# A minibinder against a Rahnella DUF4123 protein

An arginine on one of the target's helices sits where the binder's first helix gives way to a loop, meeting both backbone and side chains. Beside it, a target strand pairs with the binder's N-terminus, and a separate helical patch receives the binder's later helices.

The target is a DUF4123 domain-containing protein from Rahnella, possibly a single domain of it: MPQLPDESSNVGRYMGGKGTVMNSYSDITQYLIGTTRYSAFVLVDGVQYERYYGEELQPQPGVVIPFFSTWPDSRIAFAGPWLIHLSADMSQYQKLRQLESALPSVSWIASELSSGDLVAHLQRFLNVSLPGGKTGLLRFWDPRVAKRLALMLDEQQHEDLLKNVEDWLYTVNGSTHSLKWRAAP

The starting design is a 63-residue minibinder: MPTFTLTDKQVELLKNKGGKFDPIIVKDDDDDEDKTAFDIIVKWIDNGDADEEVEKIILKKLK

In silico complex, binder last:
Amino acid sequence: MPQLPDESSNVGRYMGGKGTVMNSYSDITQYLIGTTRYSAFVLVDGVQYERYYGEELQPQPGVVIPFFSTWPDSRIAFAGPWLIHLSADMSQYQKLRQLESALPSVSWIASELSSGDLVAHLQRFLNVSLPGGKTGLLRFWDPRVAKRLALMLDEQQHEDLLKNVEDWLYTVNGSTHSLKWRAAP
Amino acid sequence: MPTFTLTDKQVELLKNKGGKFDPIIVKDDDDDEDKTAFDIIVKWIDNGDADEEVEKIILKKLK
């Protein structure tokens, strides 16, 4: 049976339309219990990381991956989004929890995808088309933005972003929420 | 190759009208050349639109 809502911080955020609360854990590592189907990842704001720790994230193939990886974007990789493969390096867990509590800086993702495939998937959503023929850079790696996305994405956009993502947790103002298992609009 | 196309209402719901928090960094209409994240972020810094901490960290590395 899926995790019941009495252990979940997300009870009020998911309606399901059938009167049942859907299963969203409050800690991404709970998706790893009893299965090897999912990996846990952390989406990290490089600016907030450097602001808090005084050093920039350093690339580590397959484990610490900048989203801005090709020229000229690689020039600002330090300040962009990063994916950390938490399942590949669980020593990062406490450090990233500390960062999360200090700054709006991380989101936690469970997925069947490899780290490379997850980065590639999410990279497709960095650029958005805006009214008037304009283009924008969507800062979805900021948990405050994830909060707004939960409220504004239509059904198709939500399905597209969360494809192959089992959960996407973000914390704002001390409260953890799910972008995957959002409250009905 | 943008994946999302946002409506005016969606843009309104995303944008913070009163602060330096920009969920979307919009490319200026007058800049029809580059759509890279680097160019968008550099322009955002140059326009003074980024918050002070973001600007400080980025400029430290790009000086």

All structures and binding effects here are computed, and none is measured.

## The central loop and the N-terminus

The first variant is D22Y, at a binder loop residue whose backbone hydrogen-bonds to target R139. Introducing it is predicted to raise binding, and it becomes the current lead. Tyrosine keeps that bond and adds no steady contact, so the gain has no direct explanation. Shedding a negative charge may help the loop settle.

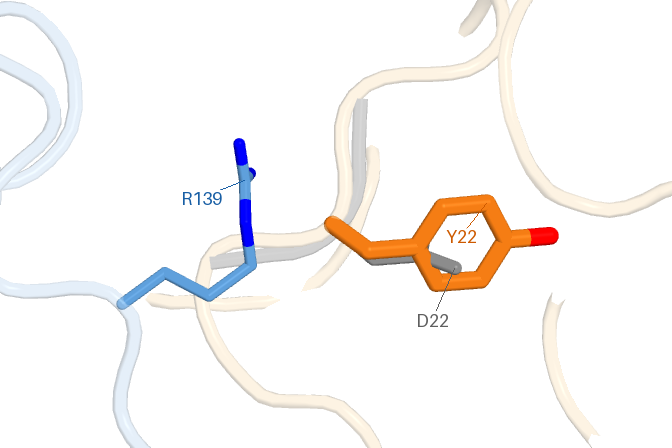
D22Y beside target R139, with the old side chain gray, the new one orange and target residues blue. The close-ups each come from a single predicted structure, whose polar contacts are dashed; only those that persist from model to model count as bonds in the text.

T3A+F4I alters the binder's N-terminus, where T3 touches target N127 and F4 lies among F125, V128, L138, L153, Q157 and L161. The pair is likely neutral for binding, and the lead stays. A3 rests on F125, while I4 keeps F125, V128, Q157 and the backbone pairing with S129. The lost leucine contacts seem dispensable.

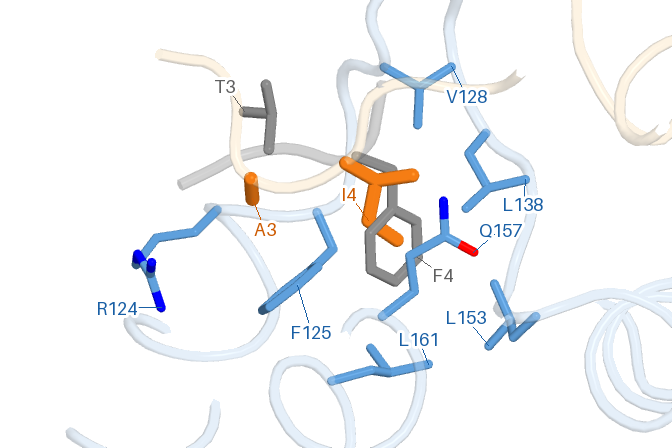
T3A+F4I with target R124, F125, V128, L138, L153, Q157 and L161.

## The flanking loops and helices

G18H+D28Y changes two binder loop residues that have no steady target contact. It yields a binder predicted to grip less firmly than the current lead. Y28 reaches target K134 and H18 finds no partner. Losing glycine's flexibility or an acid near a lysine could be costly, but the swaps are not separated.

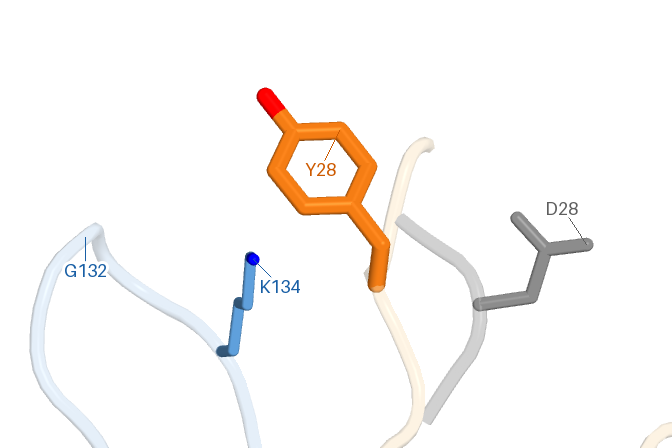
D28Y near target G132 and K134.

In T36N+I57E, binder T36 starts against target P72 and hydrogen-bonded to D73, while I57, in the third helix, lies on V47, E50 and R51. Introducing both is expected to lower binding. N36 loses the hydrogen bond, and E57 puts its negative charge near target E50. Either could outweigh a new salt bridge from binder E53 to target R51.

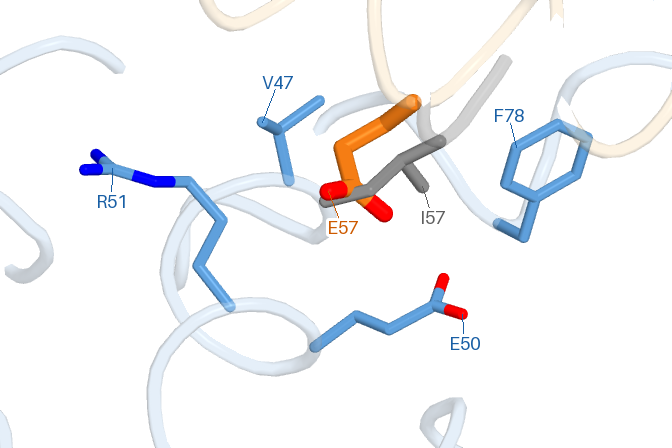
I57E among target V47, E50, R51 and F78.

V11A+V54T changes valines in the binder's first and third helices, which touch target P131 and V47 respectively. The pair is likely beneficial for binding and becomes the current lead, carrying D22Y with it. Both contacts survive, and binder L14 now reaches target L149. A smaller residue at 11 may let the first helix seat better, though neither swap can be credited alone.

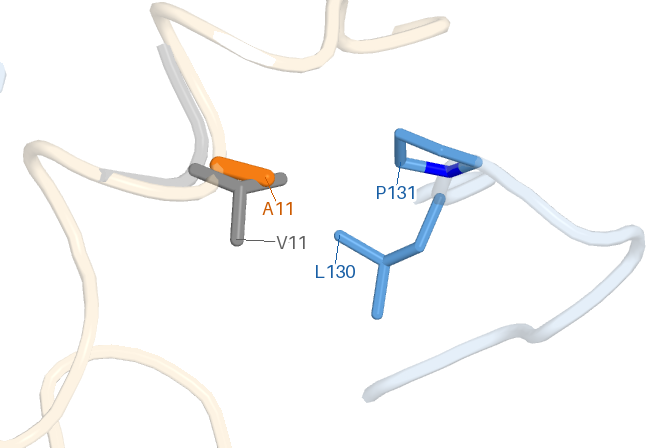
V11A beside target L130 and P131.

## The N-terminal segment

F4I alone replaces the binder ring lying against target F125, V128, L138, L153 and Q157. The resulting binder is modelled to grip about as firmly as the current lead, which stays. Isoleucine again misses the leucines but keeps the S129 pairing, suggesting that a smaller hydrophobic group suffices.

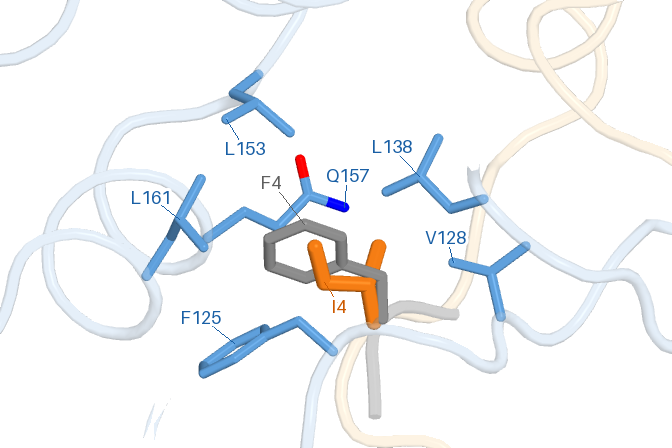
F4I with target F125, V128, L138, L153, Q157 and L161.

T3A removes a binder hydroxyl that, in this lead, hydrogen-bonds to the backbone of target R124. Introducing it should leave predicted binding intact, and the lead is unchanged. Alanine touches F125 instead, so the bond probably contributes little.

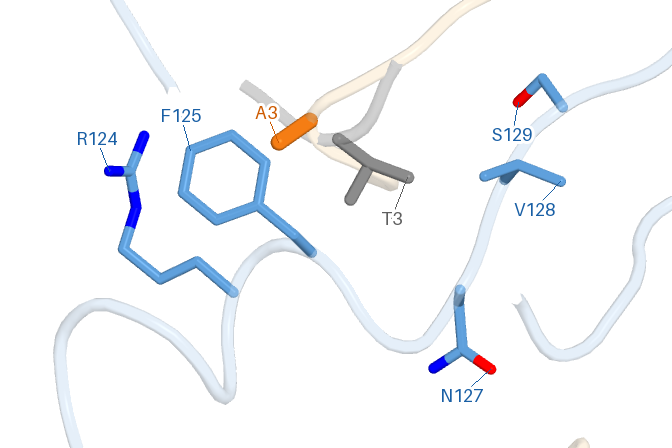
T3A near target R124, F125, N127, V128 and S129.

## The loop over the arginine helix

G19E+P23D changes binder G19, which has no steady contact, and P23, which rests on target V145 and pairs backbones with R139. The combination is likely detrimental to binding. E19 finds no partner, while D23 keeps proline's contacts and forms a salt bridge with target R148, the arginine at the helix-loop junction. The backbones of binder L13 and K15 lose their bonds to R148, so the aspartate may be competing for it.

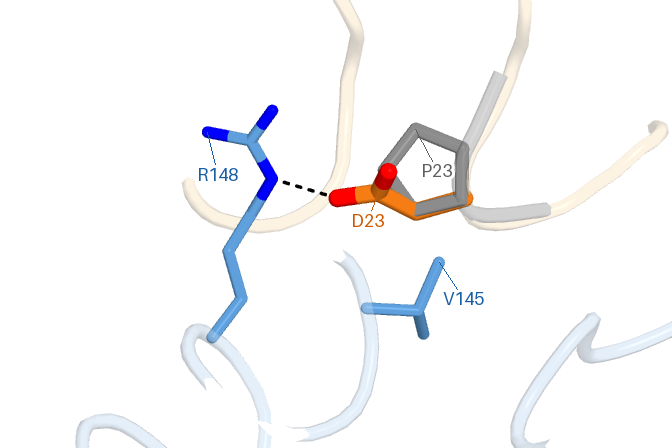
P23D beside target V145 and R148.

P23D+I24V combines that proline swap with a shortening of binder I24, a strand residue against target V128, L130, G136 and L138. This binder is predicted to hold less firmly than the current lead. Valine keeps those contacts and the salt bridge reappears, but binder L14 leaves target R148 and L149. Suspicion falls on the shared aspartate.

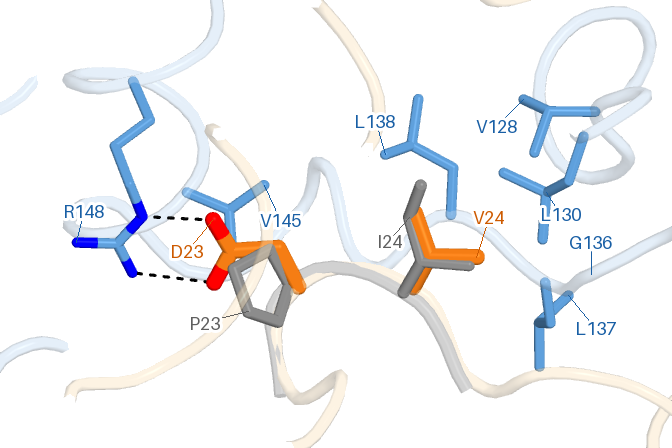
P23D+I24V with target V128, L130, G136, L137, L138, V145 and R148.

F21Q+P23D replaces the proline along with binder F21, whose ring lies across target R144, V145 and R148. Introducing the pair lowers computed binding. D23 again bridges to R148, while Q21 makes no steady contact. Glutamine is probably a poor substitute for a flat ring against valine and the arginine stems, though P23D obscures its effect.

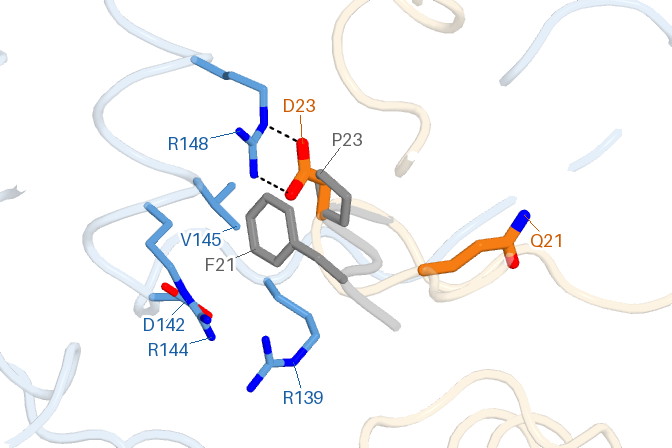
F21Q+P23D with target R139, D142, R144, V145 and R148.

P23D by itself tests the position over target V145 and R139. It is likely detrimental relative to the current lead, enough to explain why the preceding combinations fall short. The salt bridge forms, but R148 again loses the backbones of binder L13 and K15. The new charge pair apparently cannot make up for those bonds and proline's rigidity.

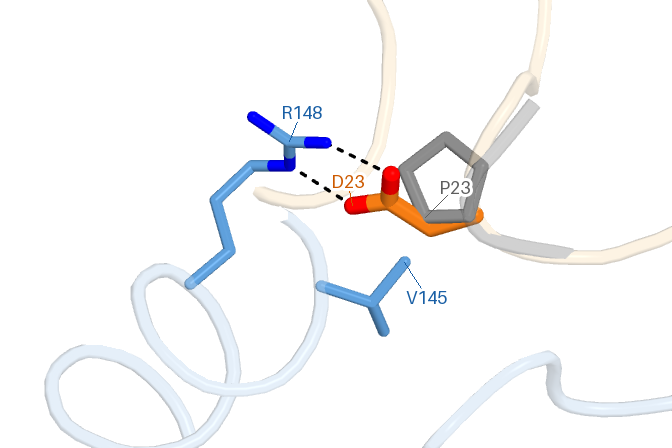
P23D alone, with target V145 and R148.

F4I+Y22T changes the binder's N-terminal ring, by target F125 and V128, and the tyrosine whose backbone bonds to R139. The variant is expected to grip about as firmly as the current lead and is not carried forward. I4 behaves as before, and T22 keeps the backbone bond. The earlier gain at 22 may therefore owe more to losing aspartate than to gaining a ring.

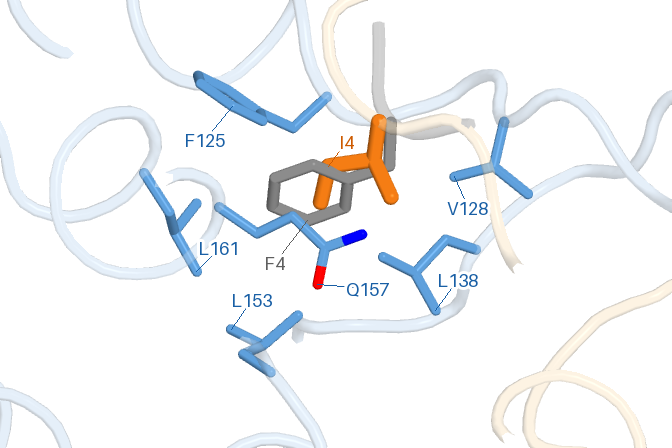
F4I amid target F125, V128, L138, L153, Q157 and L161.

F21Q+Y22F removes the binder ring on target R144, V145 and R148, and strips the hydroxyl from its neighbor, which bonds to R139 through the backbone. Introducing both is predicted to weaken binding. Q21 again disengages, while F22 keeps its bond and reaches R144 and V145. Since 22 tolerates threonine, losing F21 is the likelier cause, although that swap is never tested alone.

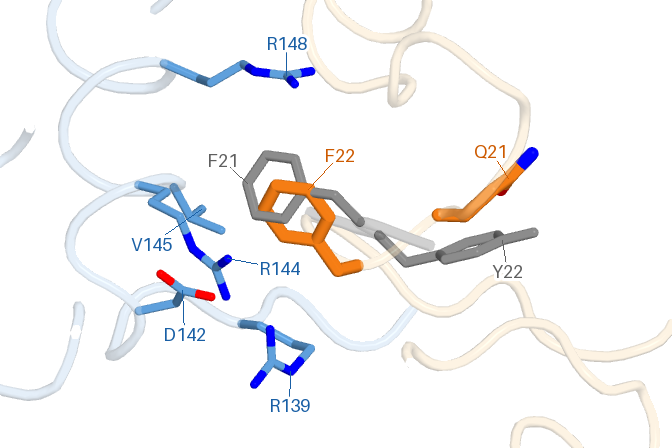
F21Q+Y22F with target R139, D142, R144, V145 and R148.

## The second helix

F38I changes a binder residue lying on target P72, R75 and I76, with its backbone bonded to D73. It is likely neutral for binding, so the lead stays. Isoleucine preserves these contacts and also touches D73, suggesting that this patch does not require an aromatic ring.

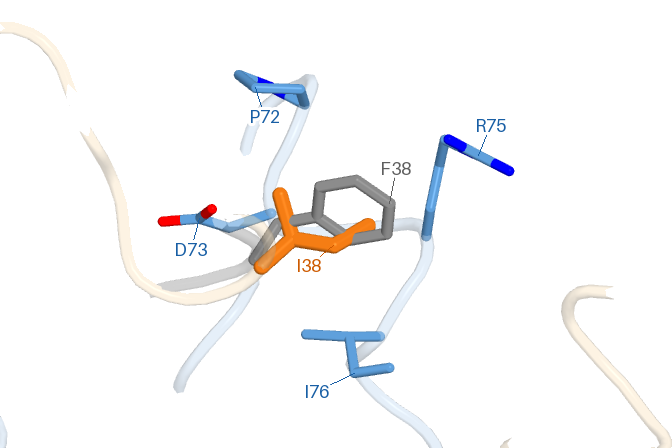
F38I against target P72, D73, R75 and I76.

## The first helix and its neighbors

T3S+D8K alters binder T3, bonded to the backbone of target R124, and D8, which touches P131. It yields a binder modelled to hold about as firmly as the current lead, which is kept. S3 only grazes R124 and N127, and K8 only brushes P131. Both positions appear peripheral, given that even a charge reversal is tolerated.

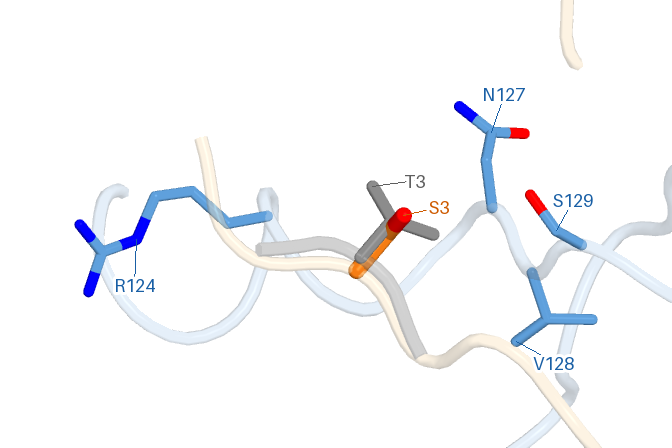
T3S near target R124, N127, V128 and S129.

F4L+L13N changes the binder ring by target F125 and V128, together with L13, which touches M152 and bonds to R148 through its backbone. Introducing the pair is expected to preserve binding, leaving the lead in place. L4 makes the same contacts as isoleucine, and N13 keeps both of its partners. The backbone at 13 probably matters more than the side chain.

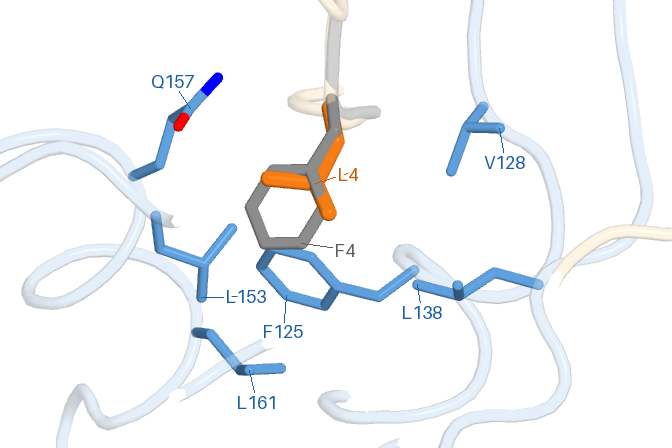
F4L with target F125, V128, L138, L153, Q157 and L161.

## The loop before the binder's strand

P23Q puts a neutral side chain in place of the binder proline on target V145 and R139. It is likely detrimental to binding relative to the current lead. Glutamine only skims L137 and R139, losing the backbone pairing and the V145 contact. With both charged and neutral replacements faring worse, proline's shaping of the loop is the likeliest common factor.

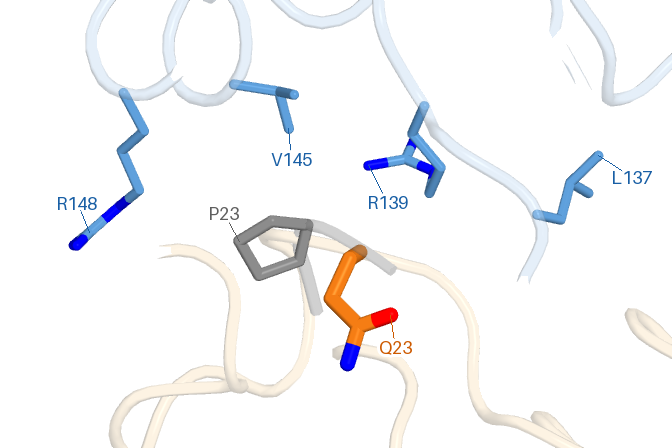
P23Q near target L137, R139, V145 and R148.

## The whole interface

The best design carries V11A+D22Y+V54T and is predicted to bind better than the start, with a confidently modelled interface: MPTFTLTDKQAELLKNKGGKFYPIIVKDDDDDEDKTAFDIIVKWIDNGDADEETEKIILKKLK

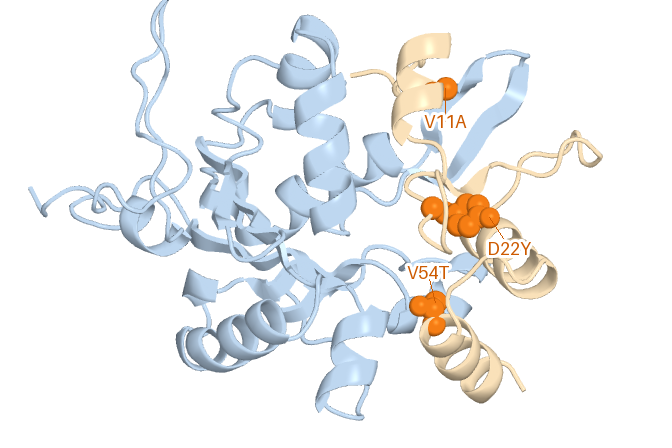
The final complex, with the target pale blue, the binder pale orange and side chains that differ from the start as orange spheres.

The modelled interface rests on binder F4 and L6 pairing backbones with target S129, and on P23, I25 and K27 pairing with R139, L137 and T135. Hydrophobic residues at binder 6, 14, 24, 41 and 58 supply packing, though most are untested.

The predictions favor proline at binder 23 and, less certainly, phenylalanine at 21, with target R148 free to meet the first helix's backbone. They favor an uncharged residue at 22, and alanine at 11 together with threonine at 54. Aliphatic side chains serve as well as rings at 4 and 38, while 3, 8 and 13 are permissive.

The predictions argue against aspartate or glutamine at 23, even when a salt bridge results. On the weaker evidence of paired swaps, they also discourage G18H+D28Y and T36N+I57E, the latter placing an acid beside target E50.